# Mutating a minibinder against bacterial 6-carboxy-5,6,7,8-tetrahydropterin synthase

Target, bacterial 6-carboxy-5,6,7,8-tetrahydropterin synthase: MSHIAFDDDVYVATMHRADAPSGRTARFHMRKLFDELPCCHRSWANLGKRFFLHGCERAFEVEFACAETELGTGLVVDGSAVGEIRSALRYQFDHTTLIAADDPQRDLFELLAERGVVDLRIMENTGMEGSAAWAFETAERIVALATGGRVWVSRIEARESRNNVVTLTAGPVTAGGWA

Starting minibinder: GEEEFERMYEEGVAELRIMLRRYRRRTKDPEEAAEVERAAFERLRELRERFRGDRDRFYLAILRLERQVRDRA

Structure prediction before any mutation:
């Protein structure tokens, strides 16, 4: 019987963020659009139509910032890091059902997931604000680890339609993570 | 801190459990499904010990494990 093993190539040096954005001025910016992320969610406390499960197509424009490009390549961020971000966003938002951790009907959606009807993701906030925060935190961790703290995410623009856009900008960074 | 680290672990357990129960219900190979489940939770426990005190690496390692399990299930 062949051995079943899960990949462990996530070892990278842990980097302080104390000196990245707080001590340096960004000179370079790069934007990447991550779209084609159809998912559904509901706002269980909503008194209108958003109470019902509904579909949308999510998109995230991520802005990366750095003071200096990568030595040798001249890039802000390479394709490997961008590819990891894309894979993470597709895992979370591509054909998934987003249900709030405190949704009173959570057990029902867990049953649907067990029955193979939905690909369930549990989040604190399934709306665009929560999705923007999720995408920001995930993209930030990926680029910070991949670049040893040289690159940070300065901004994310999240949308669920042409007309509904949420922008999250970088806040102060403290040692050991986000405040 | 430690509270957020434990929450990440608990969320990882919950998400993996859902995927693995789905896999177990759908599989034609229950022996493989049992091995995938054992390997997934063994790996999560290893990641918890390996990345104790390192929330950023633990977060990404859990996310990667979840993707691997989803793709297999």
């Amino acid at each position: 019987m062949s051995h079943i093993a899960f990949d462990d190539d996530v070892y990278v040096a842990t980097m302080h963020r104390a000196d990245a954005p707080s001590g340096r001025t960004a000179r370079f910016h790069m934007r990447k659009l991550f779209d084609e992320l159809p998912c559904c969610h509901r706002s269980w406390a909503n008194l209108g139509k958003r109470f019902f499960l509904h579909g949308c197509e999510r998109a995230f424009e991520v802005e990366f910032a750095c003071a200096e490009t990568e030595l040798g390549t001249g890039l802000v961020v390479d394709g490997s890091a961008v590819g990891e971000i894309r894979s993470a966003l597709r895992y979370q938002f591509d054909h998934t059902t987003l249900i709030a951790a405190d949704d009173p009907q959570r057990d029902l959606f867990e049953l649907l997931a067990e029955r193979g009807v939905v690909d369930l993701r549990i989040m604190e906030n399934t709306g665009m604000e929560g999705s923007a925060a999720w995408a920001f935190e995930t993209a930030e961790r990926i680029v910070a680890l991949a670049t040893g703290g040289r690159v940070w995410v300065s901004r994310i623009e999240a949308r669920e339609s042409r007309n509904n856009v949420v922008t999250l900008t970088a806040g102060p960074v403290t040692a050991g993570g986000w405040a | 801190g430690e509270e957020e680290f434990e929450r990440m672990y608990e969320e990882g357990v919950a998400e993996l459990r859902i995927m693995l129960r789905r896999y177990r219900r759908r599989t034609k190979d229950p022996e493989e499904a049992a091995e995938v489940e054992r390997a997934a939770f063994e790996r999560l426990r290893e990641l918890r010990e390996r990345f104790r005190g390192d929330r950023d690496r633990f977060y990404l390692a859990i996310l990667r494990l979840e993707r691997q399990v989803r793709d297999r299930a």

All structures and outcomes here are computed predictions rather than measurements, so real binding may differ.

## Trial 1: Y59→R

The Y59→R variant is predicted to bind far less tightly than the incumbent, here the starting design. On binder helix 3, Y59 hydrogen-bonds to target T138 and rests against target R141. The variant cannot be placed reliably, but repulsion between the new arginine and R141 is a plausible cause.

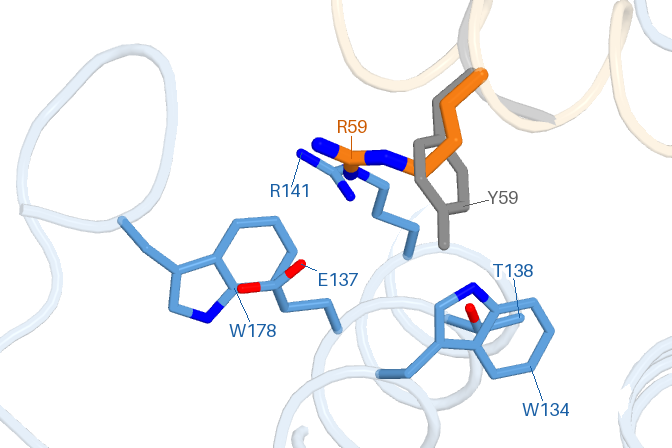
Y59→R laid onto the earlier pose near target T138 and R141, with the old side chain gray, the new one orange and target residues blue. In every panel, a dashed line is a polar contact in that particular model; the text goes by what most predictions agree on, which may be fewer bonds.

## Trial 2: R43→K

With R43→K, predicted binding holds steady. Lysine on helix 2 keeps the salt bridge to target D8 and the contact with target F6, suggesting that either positive side chain serves. Binder E66 loses its hydrogen bond to target Y91 at no evident cost. R43 stays.

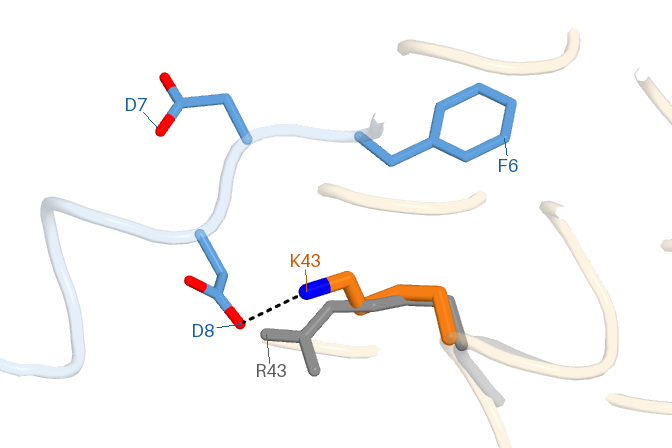
R43→K beside target F6, D7 and D8.

## Trial 3: R22→A

R22→A may leave the binder about as potent as the incumbent. Alanine on helix 1 gives up the salt bridge to target D119 and only grazes target A113 and E114. That bridge may be dispensable, or offset by a new hydrogen bond from binder R25 to the E114 backbone. R22 stays.

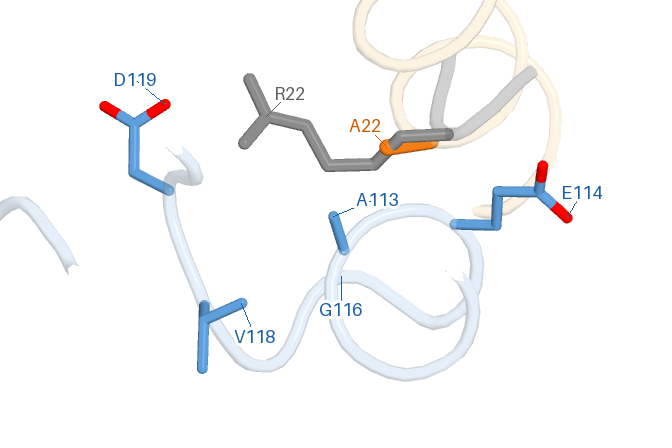
R22→A beside target A113, E114 and D119.

## Trial 4: I18→V

Following I18→V, predicted binding is sharply reduced. I18 on helix 1 lies against target E110, and the shorter valine may fail to fill that space. Without a dependable model of the complex, the size of the loss remains unexplained.

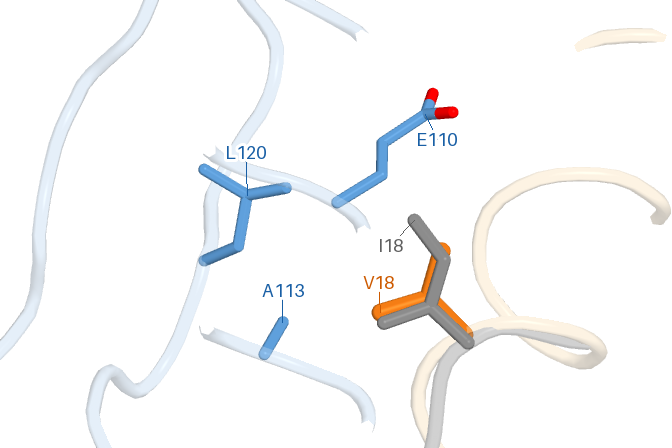
I18→V laid onto the earlier pose near target E110, A113 and L120.

## Trial 5: E66→Y

The E66→Y complex is predicted to be less tight than the incumbent's. Tyrosine on helix 3 still touches target Y91, whose hydrogen bond passes to binder E15. Trial 2 lost the E66 bond harmlessly, so the trouble may be added bulk shifting helix 1, where binder I18 loses contact with target E110.

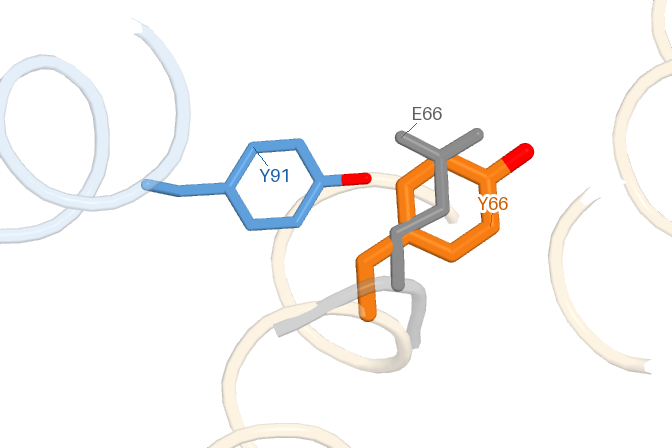
E66→Y beside target Y91.

## Trial 6: Y59→S

With Y59→S, predicted binding weakens greatly, and no trustworthy binding mode emerges. Serine adds no charge, so this incumbent seems to depend on the tyrosine's contacts with target T138 and R141.

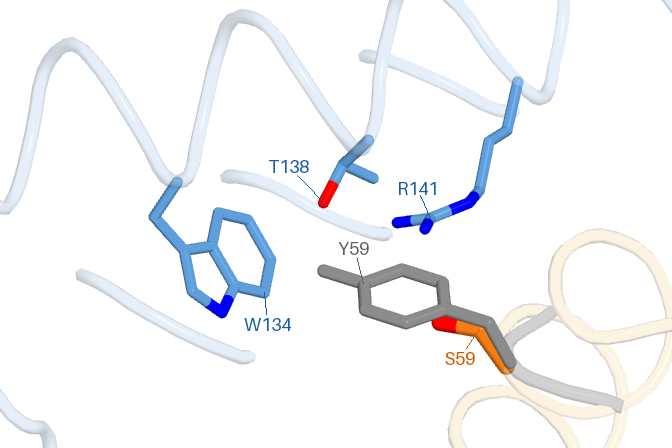
Y59→S laid onto the earlier pose near target W134, T138 and R141.

## Trial 7: R67→M

R67→M is expected to make the binder more potent than the incumbent. Methionine on helix 3 drops the salt bridge to target E84 but stays against target S87 and Y91. A flexible, nonpolar chain probably suits that aromatic neighbour better than a charged one. This variant becomes the incumbent.

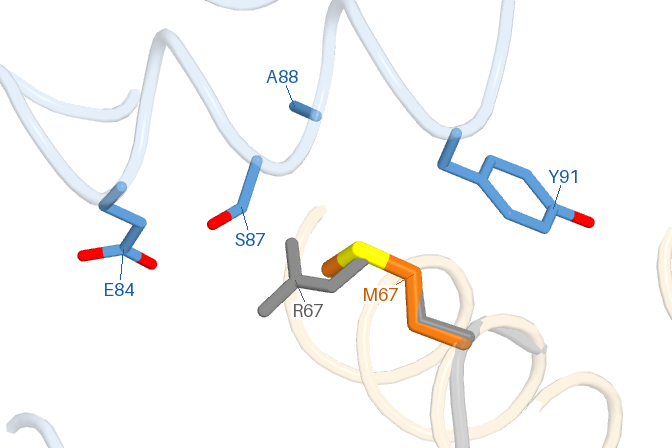
R67→M beside target E84, S87 and Y91.

## Trial 8: R57→Y

Following R57→Y, predicted binding is reduced. R57 on helix 3 only skims target Y11 through T14 and L145. Tyrosine hydrogen-bonds to the backbone of target M15 and R17 and presses against M15 and L145. These richer contacts don't explain the loss.

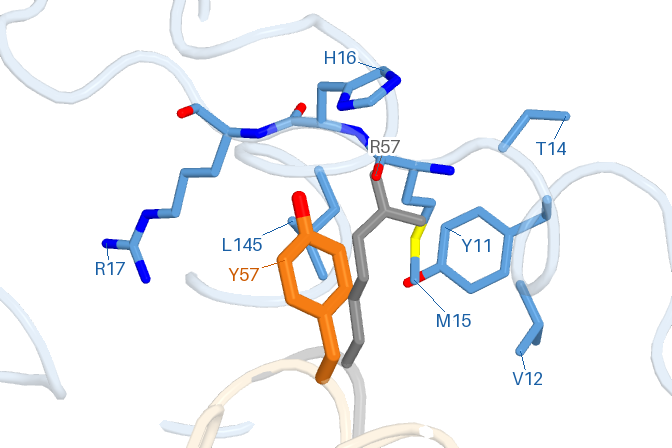
R57→Y beside target M15, R17 and L145.

## Trial 9: R22→Q

The R22→Q complex is predicted to be about as tight as the incumbent's. Glutamine replaces the salt bridge to target D119 with hydrogen bonds to D119 and the target L120 backbone. As with alanine, the charge looks optional, though R22 is retained.

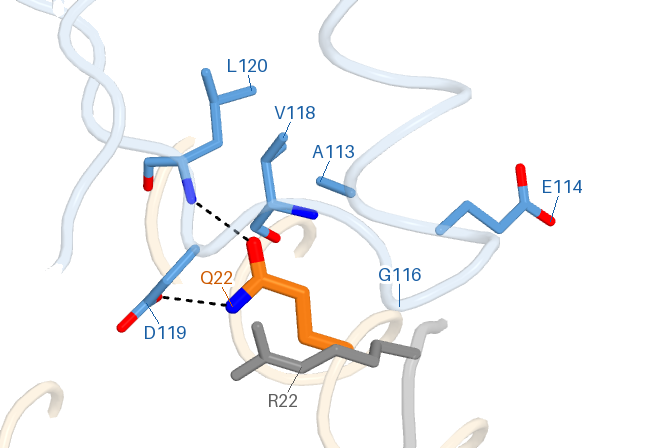
R22→Q beside target A113, D119 and L120.

## Trial 10: M67→F

With M67→F, predicted binding weakens drastically. Methionine fits against target S87 and Y91, whereas the phenylalanine variant has no reliable placement. Being hydrophobic is apparently not enough, and a rigid ring may be the wrong shape here.

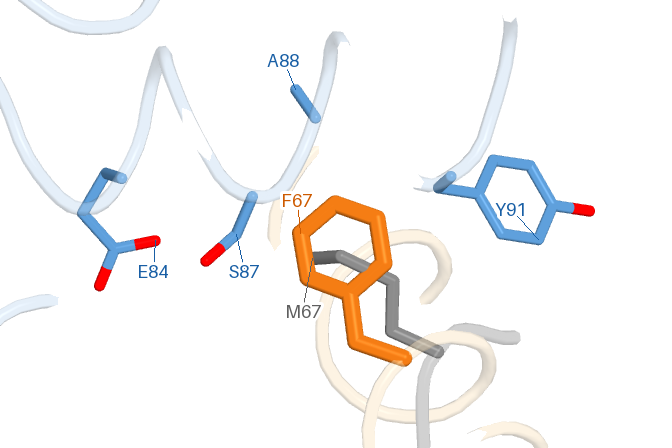
M67→F beside target S87, A88 and Y91.

## Trial 11: R57→L

R57→L may render the binder less potent than the incumbent. Leucine trades arginine's glancing contacts for firmer packing against target Y11, and binder E11 gains a salt bridge to target R106. Again the contacts don't account for the result. Both replacements remove a positive charge, which might matter.

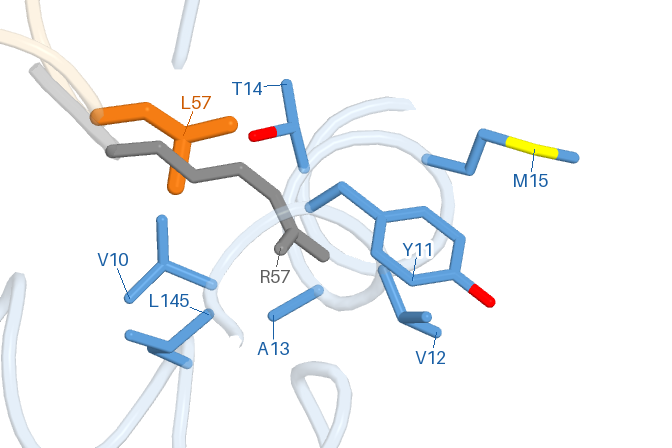
R57→L beside target Y11, A13 and L145.

## Trial 12: E15→Q

Following E15→Q, predicted binding is greatly enhanced. Glutamate on helix 1 only brushes the target strand from L120 to I122. Glutamine hydrogen-bonds to the backbone of L120 and I122 and lies along R121, while binder I18 settles onto the same strand.

The likely reason is that an amide can both donate and accept hydrogen bonds, matching an exposed strand edge, whereas a carboxylate only accepts. Q15 joins M67 in the incumbent.

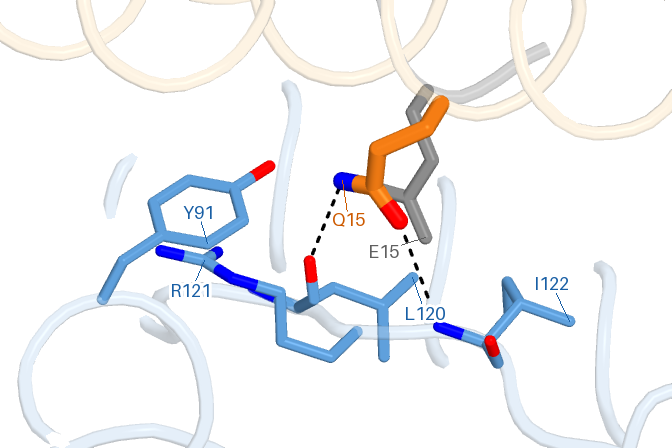
E15→Q beside target L120, R121 and I122.

## Trial 13: Y59→S

On this background, the Y59→S variant is predicted to bind about as tightly as the incumbent. Serine loses target T138 but touches and hydrogen-bonds to target R141. The same mutation was very costly in trial 6, so Q15, M67 or both may have made the interface less reliant on the ring. Y59 stays.

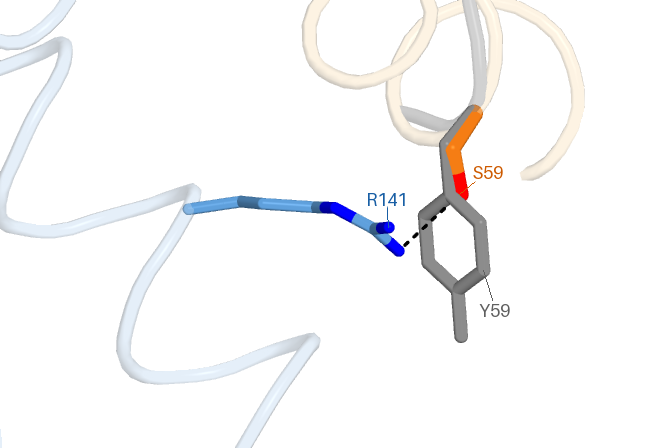
Y59→S beside target R141, with the old binder laid onto the new pose.

## Trial 14: L60→M

With L60→M, predicted binding weakens. Methionine on helix 3 keeps leucine's contacts with target R141 and I142 and reaches target Y11, but binder M67 loses touch with target S87. The branched leucine may seat the helix better.

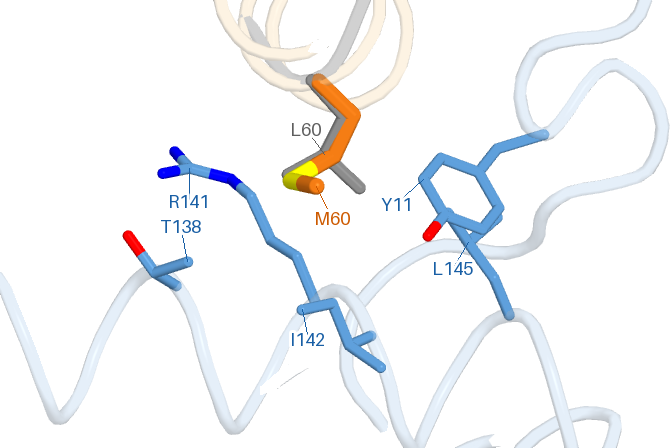
L60→M beside target Y11, R141 and I142, with the old binder laid onto the new pose.

## Trial 15: V36→F

V36→F is expected to make the binder more potent than the incumbent. Valine on helix 2 makes no consistent contact, whereas phenylalanine reaches I4 and F6 in the target's N-terminal loop. Binder R43 also gains a hydrogen bond to the target D7 backbone. Covering these hydrophobic residues plausibly outweighs the salt bridge lost between binder R64 and target E84. F36 is carried forward.

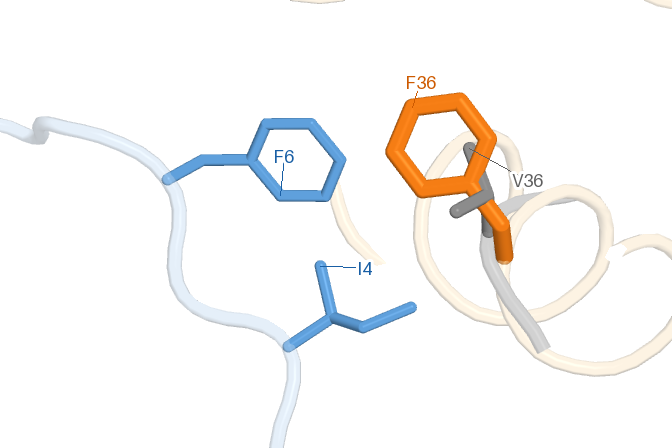
V36→F beside target I4 and F6, with the old binder laid onto the new pose.

## Trial 16: Y59→L

Following Y59→L, predicted binding is reduced. Leucine still meets target R141 but loses the packing and hydrogen bond to target T138. Given serine's result in trial 13, this site may prefer an uncharged side chain that can hydrogen-bond.

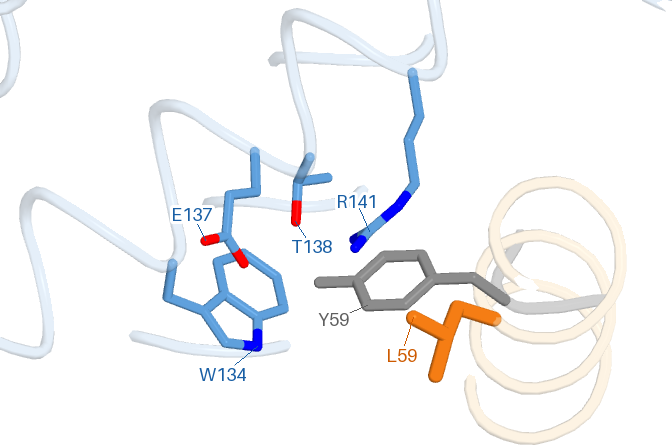
Y59→L beside target T138 and R141.

## Trial 17: M8→L

The M8→L complex is predicted to be about as tight as the incumbent's. Methionine on helix 1 hardly reaches target R141 and leucine makes no lasting contact, so the position looks peripheral. M8 stays.

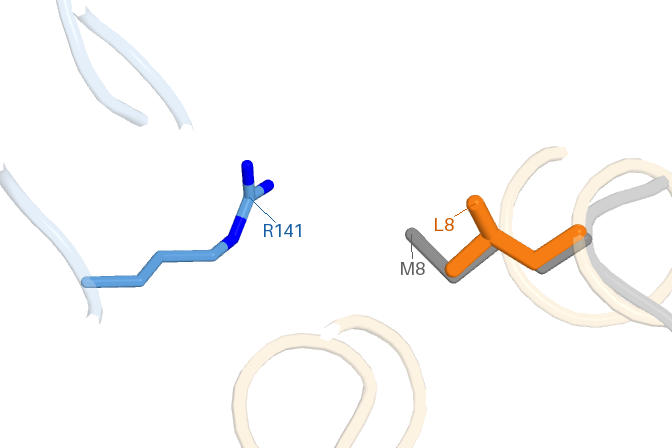
M8→L near target R141.

## Trial 18: L60→Q

With L60→Q, predicted binding weakens severely. Glutamine leaves target Y11, R141 and I142 for L145. Nearby, binder D56 loses its salt bridge to R141, and binder Y59 lets go of target T138. A polar amide probably sits poorly in this largely hydrophobic patch and unsettles its neighbours.

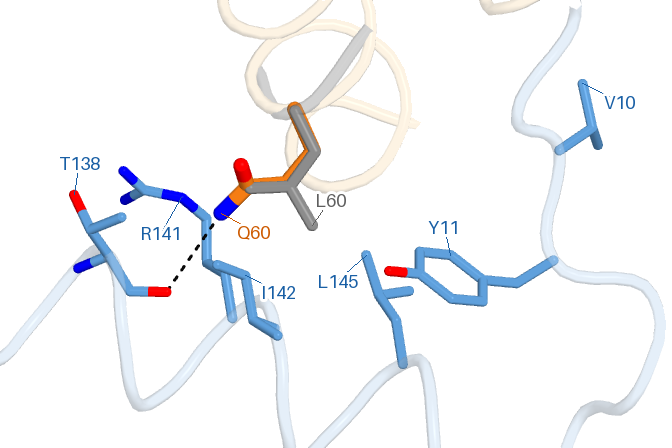
L60→Q beside target Y11, R141, I142 and L145.

## What the predictions favor

The best design combines R67→M, E15→Q and V36→F, and is predicted to bind far better than the start, with a confidently modelled interface.

Final sequence: GEEEFERMYEEGVAQLRIMLRRYRRRTKDPEEAAEFERAAFERLRELRERFRGDRDRFYLAILRLEMQVRDRA

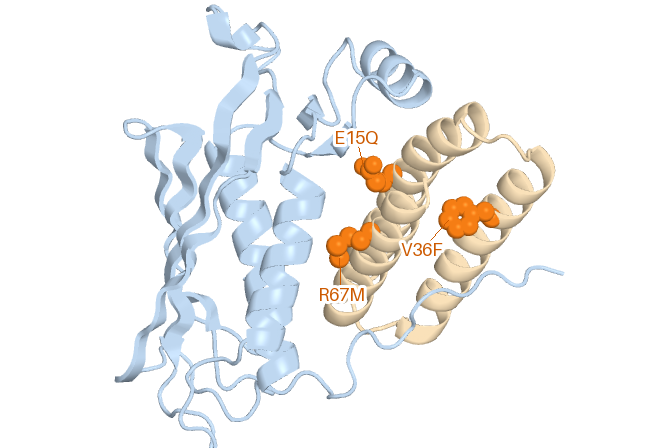
The final complex, with the target pale blue, the binder pale orange and the side chains changed from the start as orange spheres.

On binder helix 1, the predictions favor an amide at position 15 to pair with the target backbone around L120, and isoleucine at 18 beside it. On helix 2, they favor an aromatic at 36 over target I4 and F6. On helix 3, they favor leucine at 60 against target Y11 and I142, a flexible nonpolar chain at 67 against target Y91, and tyrosine at 59 for target T138. Serine is tolerated at 59 only on the improved background.

Binder positions 8, 22 and 43 accept the replacements tried. The predictions argue against shortening I18, putting a ring at 66 or 67, using arginine or leucine at 59, or using methionine or glutamine at 60. They also favor keeping R57, where tyrosine and leucine make closer contact yet weaken modelled binding.